# Side-chain changes in a minibinder against bacterial dihydrofolate reductase

Target, bacterial dihydrofolate reductase: MIVSAIVAAASNHVIGDGAGLPWHLSTDMKYFKRVTLDHHVIMGRKTFDSIDRPLPKRTNIVITRDLLYAGTGILVAHSVEEALTIAYDNDETEAFIVGGGEIYRESMAYCDKIYLTRVLAEPAGSVFFPELDPATWELSSSEAHPASEKDDHAFVIEVYTRKQ

Starting binder: MISEFKHFLLRALRDFSKFLKDAGISSEDSRLILLEFSEMFRPAYEKFVEIMNKRQLNREGNQ

This is the structural model for those sequences.
């Protein structure tokens, strides 16, 4: 099973400020949907609470330490390892870590691929995505997108693979 | 090697979960046991990845 992180991060590595995203990127949202569709998506409870409902046509796994937590249309896990094991047991080919900052940090060692949307902006923020060590991570693809009416900033869709 | 060890860990957690269920352990108690097991494993796995990354860097540096 391939384990992937998918994230949009600014040039200064900001992914959020605890209040939400400082940008609107419709083209990146369509990319996120296309890449994750029909797969397991794994997120922390805070990230799940920030969305109105489970992501449609994807198996949503929510990580929390709360043993009494339950929700309609989701699977609940109590660690990154349990979440990955649920996806593995369901014959998943590629599982997606979709945030937030704590879940990215706890799962990074398990990741084989990183789908990084590099937003060409430097917003203020307090939640960061780790800098990727070039000794560990190889850039496999890169696609530039201009700012437009649909996208607040220019961005680069990058895919990294763990060096072997 | 890193991918092979990750596969080993995920299979071990699945097989242990199945063992607990077949032994009649409740779902709640099984989650507590598996949570403790996972928390012990993560630091060891992170250390393994760190060591393997150092081996890769040393190979590149020897050219």
């Amino acid at each position: 099973m391939i384990v992937s992180a998918i994230v949009a991060a600014a040039s200064n590595h900001v992914i959020g400020d605890g209040a939400g995203l400082p940008w609107h990127l419709s083209t990146d949202m369509k990319y996120f949907k296309r890449v994750t569709l029909d797969h397991h998506v794994i997120m922390g409870r805070k990230t799940f609470d920030s969305i109105d409902r489970p992501l449609p046509k994807r198996t949503n796994i929510v990580i929390t330490r709360d043993l009494l937590y339950a929700g309609t249309g989701i699977l609940v896990a109590h660690s990154v390892e349990e979440a990955l094991t649920i996806a593995y047991d369901n014959d998943e080919t590629e599982a997606f870590i979709v945030g937030g900052g704590e879940i990215y940090r706890e799962s990074m060692a398990y990741c084989d691929k990183i789908y990084l949307t590099r937003v060409l902006a430097e917003p203020a923020g307090s939640v960061f995505f780790p800098e990727l060590d070039p000794a560990t991570w190889e850039l496999s693809s890169s696609e530039a997108h201009p700012a437009s009416e649909k996208d607040d900033h220019a961005f680069v869709i990058e895919v990294y693979t763990r060096k072997q | 090697m890193i991918s092979e060890f990750k596969h080993f860990l995920l299979r071990a957690l699945r097989d242990f979960s199945k063992f607990l269920k077949d032994a009649g352990i409740s779902s709640e108690d099984s989650r507590l046991i598996l949570l403790e097991f996972s928390e012990m494993f993560r630091p060891a796995y992170e250390k393994f990845v760190e060591i393997m990354n150092k081996r890769q860097l040393n190979r590149e540096g020897n050219q």

All structures and binding effects here are computed by a model rather than measured.

## The binder's tail and first helix

What does E60R, near the end of the binder's second helix, do to the starting design?

Result: Predicted binding is essentially unchanged, so the start remains the working design. E60 only grazes target K163. Arginine hydrogen-bonds to the backbone of target A135 but brings a positive charge close to K163, and these effects may cancel.

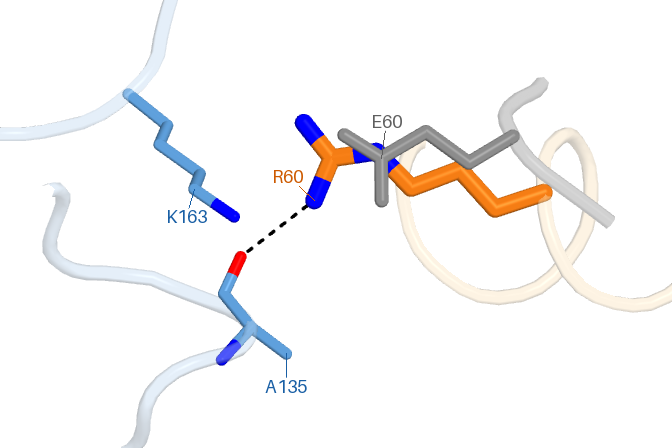
E60R beside target A135 and K163, with the old side chain gray, the new one orange and target residues blue. Throughout, dashed lines are the polar contacts of just the one model drawn; the text follows the consensus of the predictions, so the two can differ.

How does L10P, in the first helix, compare?

Result: The candidate underperforms in silico, and L10 stays. Leucine rests against target L84 and Y88, whereas the proline variant cannot be placed reliably. Proline lacks a backbone NH and probably disturbs the helix as well as removing hydrophobic contact.

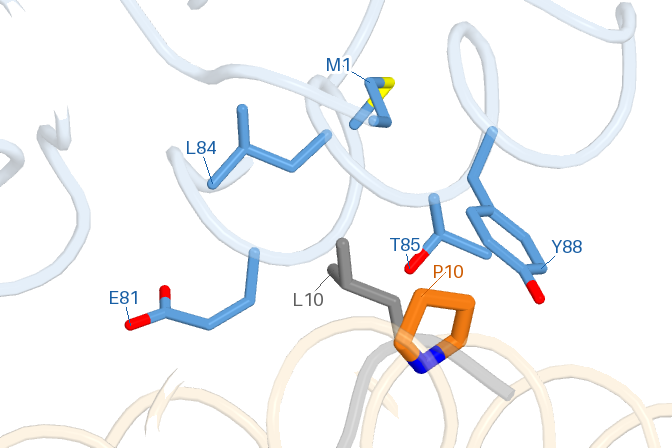
L10P with target M1, E81, L84, T85 and Y88.

What happens one helical turn along, with L13F?

Result: Predicted binding is greatly improved, and this becomes the working design. Phenylalanine keeps leucine's contacts with target E81 and T85 and also reaches E82, suggesting that the broad ring covers this target helix better. Hydrogen bonds also appear from binder R11 to target Y88, binder R31 to the target L67 backbone, and binder S38 to target S79.

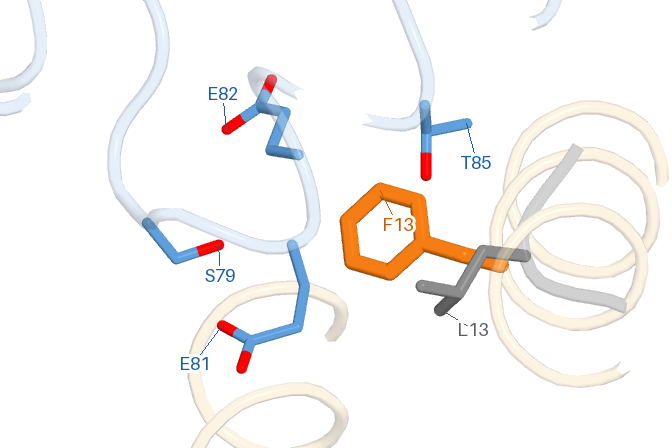
L13F with target S79, E81, E82 and T85.

What is the effect of K6R/H7D, early in the first helix?

Result: Predicted binding holds about level, and neither change is kept. Arginine preserves lysine's packing against target V3 and Y110, its hydrogen bond to the Y110 backbone and its salt bridge with D112. It gains a bond to the target M1 backbone as binder position 7 loses one, while aspartate still contacts target Y88. The interactions seem largely redistributed.

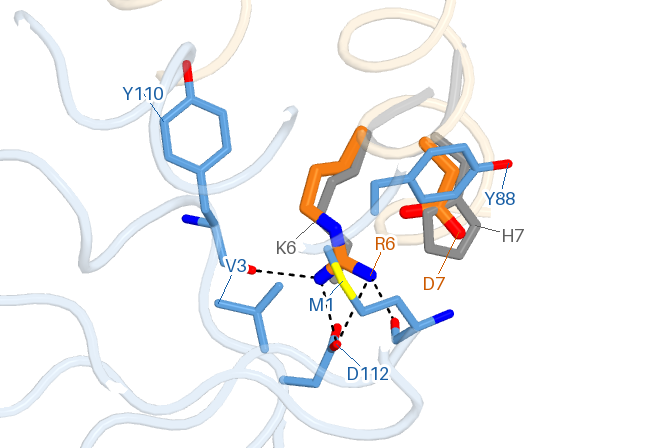
K6R/H7D with target M1, V3, Y88, Y110 and D112.

## Along the second helix

What follows when L57G removes a side chain late in the second helix?

Result: The candidate performs much like the working design in silico and is set aside. Leucine's contact with target A135 disappears. Elsewhere, binder L9 meets target E81 and binder E39 forms a salt bridge with target R65, possibly compensating.

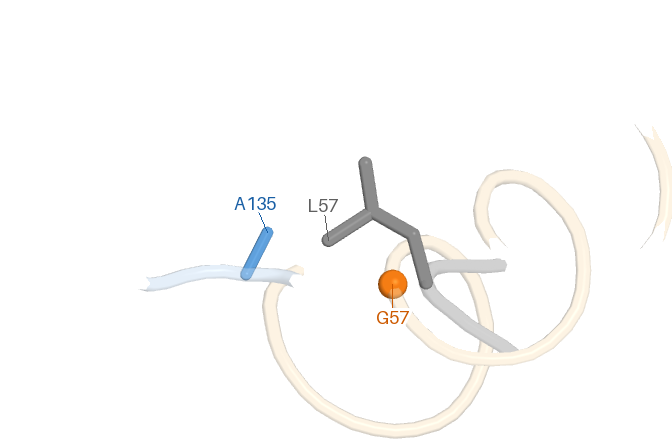
L57G beside target A135.

How does the double change R31A/Y45M fare?

Result: It outperforms the working design in silico, and both changes carry forward. Alanine retains contact with target H78 but gives up arginine's bond to the L67 backbone. Flexible, nonpolar methionine lies against target A109 and Y110, as tyrosine does.

Binder I2 and N53 gain contacts with target R162 and T136, respectively. Binder K6 trades its bond to the target Y110 backbone for one to M1, and binder R11 loses its bond to target Y88. These mixed shifts offer no clear explanation, and neither change can be credited alone.

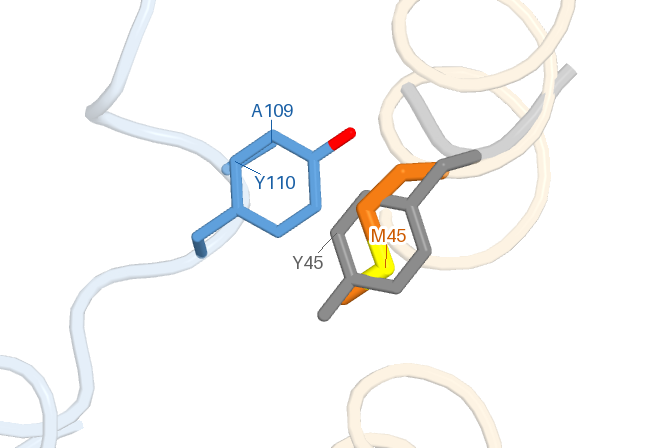
Y45M with target A109 and Y110.

What does Q56R do near the target's C-terminus?

Result: Predicted binding is improved, and R56 joins the working design. Glutamine contacts target Q164. Arginine keeps that contact, lies against target K163 and hydrogen-bonds to the A135 backbone. Its length and hydrogen-bond donors probably suit these loops.

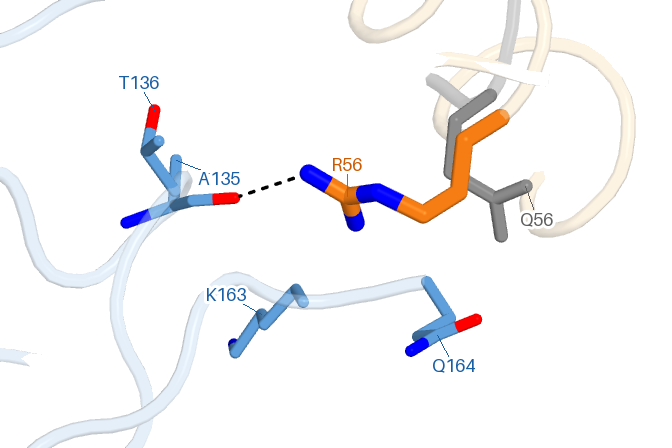
Q56R with target A135, T136, K163 and Q164.

What about the reverse swap one turn later, R59Q?

Result: There is no clear shift in predicted binding, so R59 stays. Arginine only brushes target Q164 and glutamine finds no lasting partner, suggesting that little is at stake here.

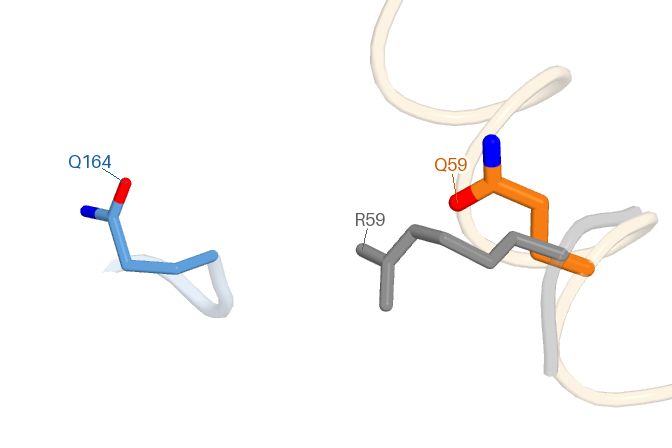
R59Q beside target Q164.

How does an aromatic ring fare at position 35, with L35F?

Result: The candidate roughly ties in silico and is not adopted. Leucine sits against target R65 and H78, while phenylalanine only skims them. The larger side chain brings no closer packing against these loops.

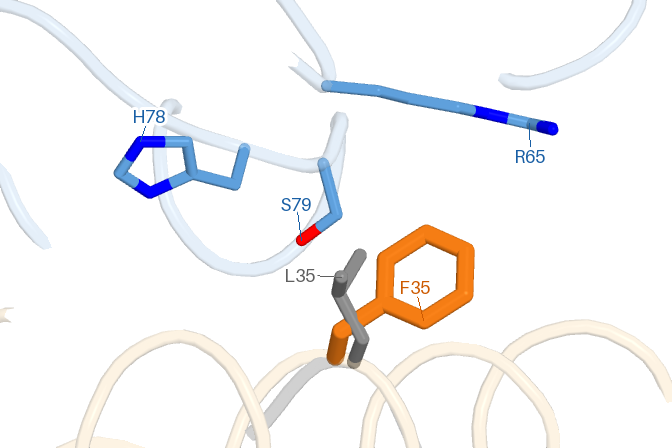
L35F with target R65, H78 and S79.

What happens when N53F replaces a small amide with a ring?

Result: Predicted binding is about the same, and N53 remains. A faint contact with target T136 gives way to packing against A135, and binder R56 gains a bond to the target Q164 backbone. These additions yield no evident advantage.

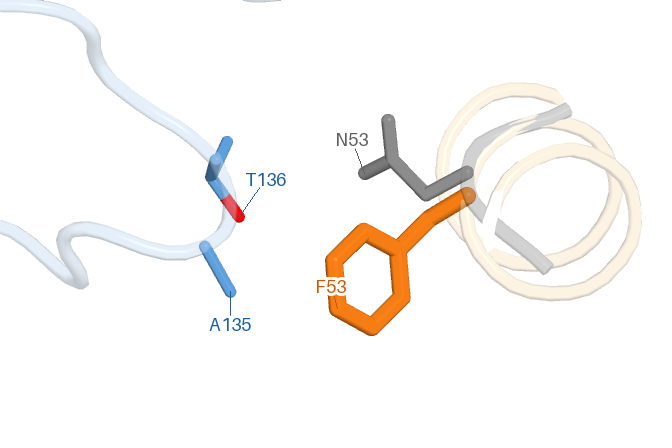
N53F with target A135 and T136.

## Around target E81 and R65

What does R42Y do in the middle of the second helix?

Result: Predicted binding is reduced, so R42 is retained. Arginine packs against target E81 and E106, forms salt bridges with both and bonds to the E106 backbone. Tyrosine instead bonds to the target R105 backbone and contacts E106, A109 and Y110. Binder E46 also loses target A109, while binder E28 gains target L67. A neutral ring probably cannot replace the charge pairing at this acidic patch.

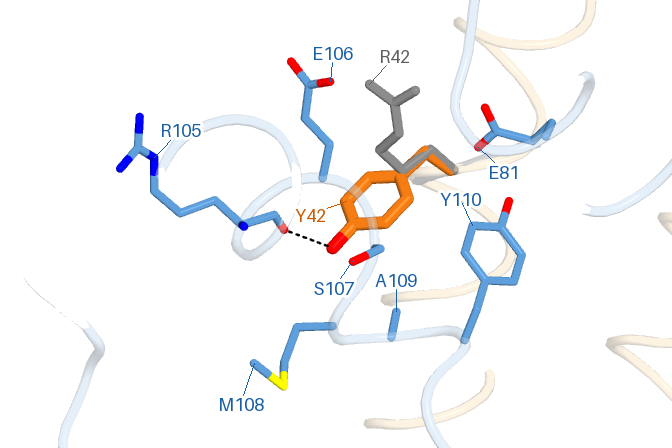
R42Y with target E81, R105, E106, A109 and Y110.

How does S38F, one turn earlier, compare?

Result: This candidate underperforms by a wide margin in silico and is dropped. Serine hydrogen-bonds to target S79 and sits against E81. Phenylalanine touches target E81 and E82 but cannot make that bond, while binder F13 loses target E82 and binder A31 loses target H78. The ring likely crowds a site suited to a small polar group.

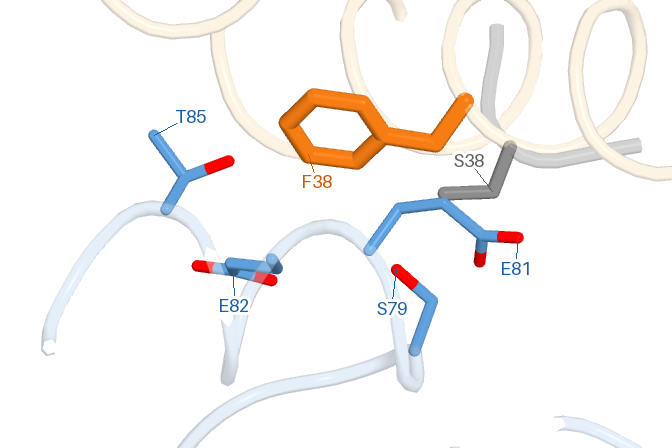
S38F with target S79, E81, E82 and T85.

What comes of removing the neighboring charge with E39N?

Result: Predicted binding hardly moves, and E39 stays. In the working design, glutamate has only marginal contact with target R65, so asparagine's lack of a steady contact presumably costs little.

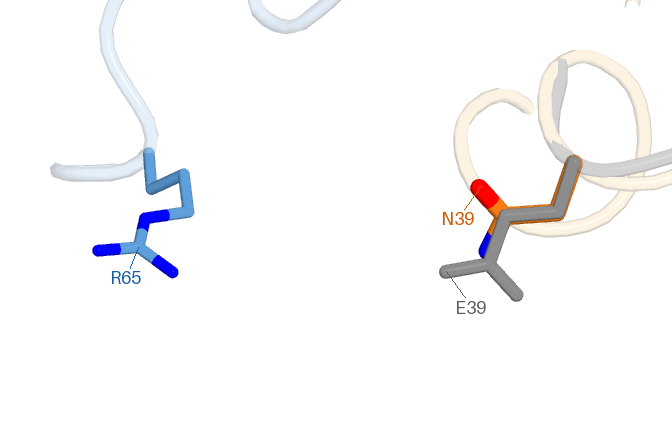
E39N beside target R65.

## The edges of the interface

What does adding a negative charge with N53D do?

Result: The candidate is on a par with the working design in silico and is not kept. Both side chains graze target T136. Aspartate also brushes target R162, but no salt bridge forms despite the opposite charges.

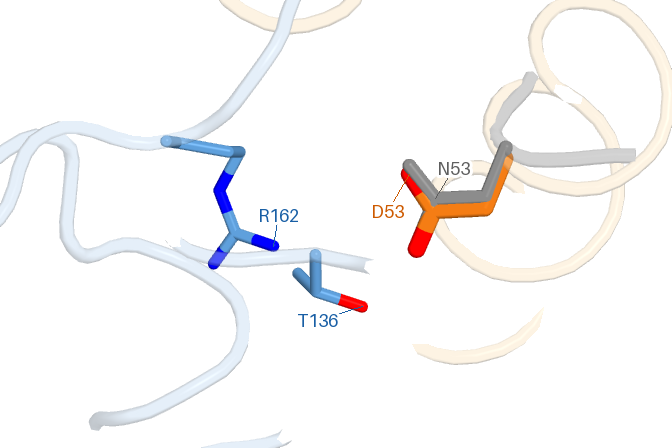
N53D with target T136 and R162.

How does I2S/R11E, in the first helix, fare?

Result: Predicted binding is reduced, and both changes are discarded. Serine loses isoleucine's packing against target R162. Glutamate keeps arginine's contact with target Y88 and adds a hydrogen bond to it, while binder E28 gains target L67. The lost packing or the charge reversal could be responsible, but the pair does not separate them.

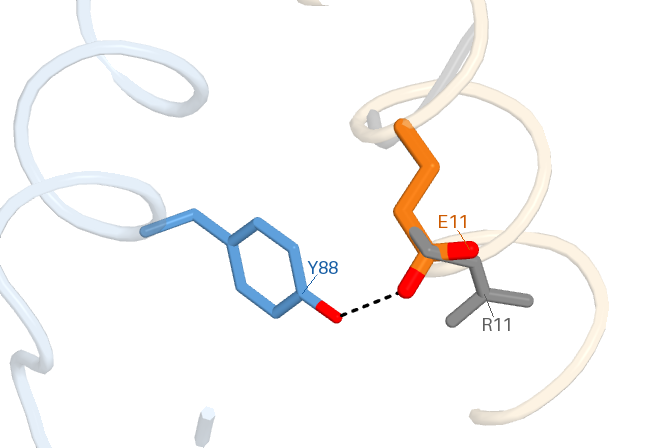
R11E beside target Y88.

What happens with R14K/F41I, one change in each helix?

Result: Predicted binding is effectively unchanged, and the working design stands. Lysine keeps arginine's contact with target D89 and adds a salt bridge. Isoleucine settles against target E81, whereas phenylalanine only skims E81 and Y110. Binder E46 loses target A109, which may offset these gains.

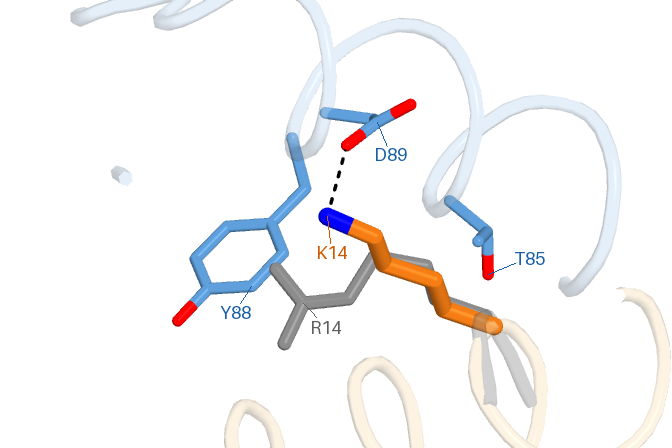
R14K with target T85, Y88 and D89.

What does E28M do near the start of the second helix?

Result: The two designs perform alike in silico, so E28 stays. Glutamate contacts target L68, and methionine spans both L67 and L68. A nonpolar chain is a reasonable match for these leucines, and the contacts do not explain why it brings no benefit.

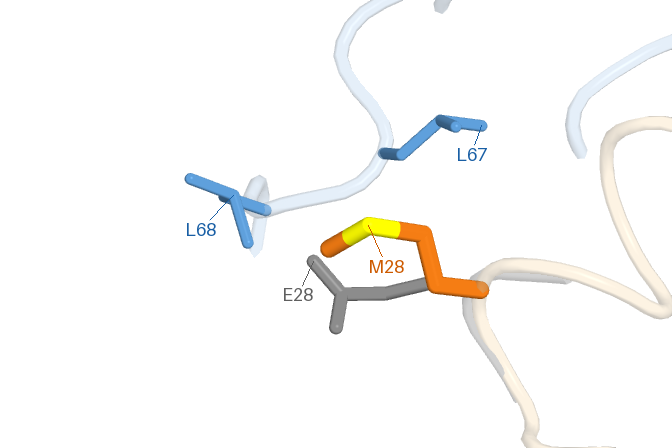
E28M with target L67 and L68.

## The whole interface

The best design overall carries L13F/R31A/Y45M/Q56R and far outperforms the start in silico, with a confidently predicted interface.

Final binder: MISEFKHFLLRAFRDFSKFLKDAGISSEDSALILLEFSEMFRPAMEKFVEIMNKRRLNREGNQ

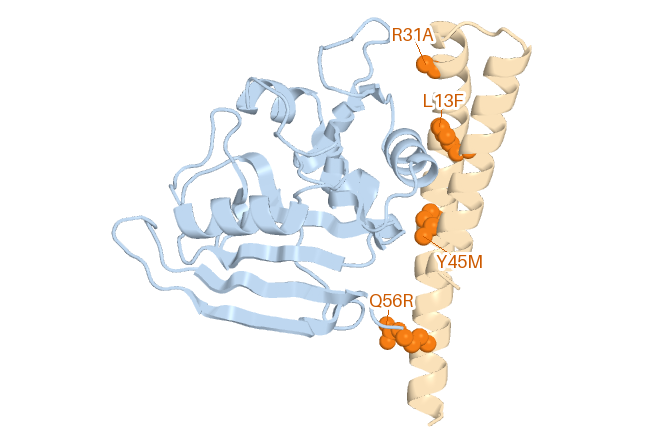
The final complex, with the target pale blue, the binder pale orange and side chains that differ from the start as orange spheres.

On the binder's first helix, the predictions favor hydrophobic coverage of the target helix running through E81 to Y88: an aromatic ring at binder position 13 and leucine at 10. Either lysine or arginine at binder position 6 pairs with target D112.

On the second helix, they favor a small hydrogen-bonding residue at 38 for target S79, a positive side chain at 42 for target E81 and E106, and a long hydrogen-bond donor at 56 for the target A135 backbone. Binder A31 and M45 are supported only as a pair. Binder positions 28, 35, 39, 53, 57, 59 and 60 tolerate the changes tried without clear gain, even when new contacts appear.

The predictions argue against proline at binder position 10, a bulky ring at 38, a neutral aromatic in place of the charge at 42, and the combination I2S/R11E.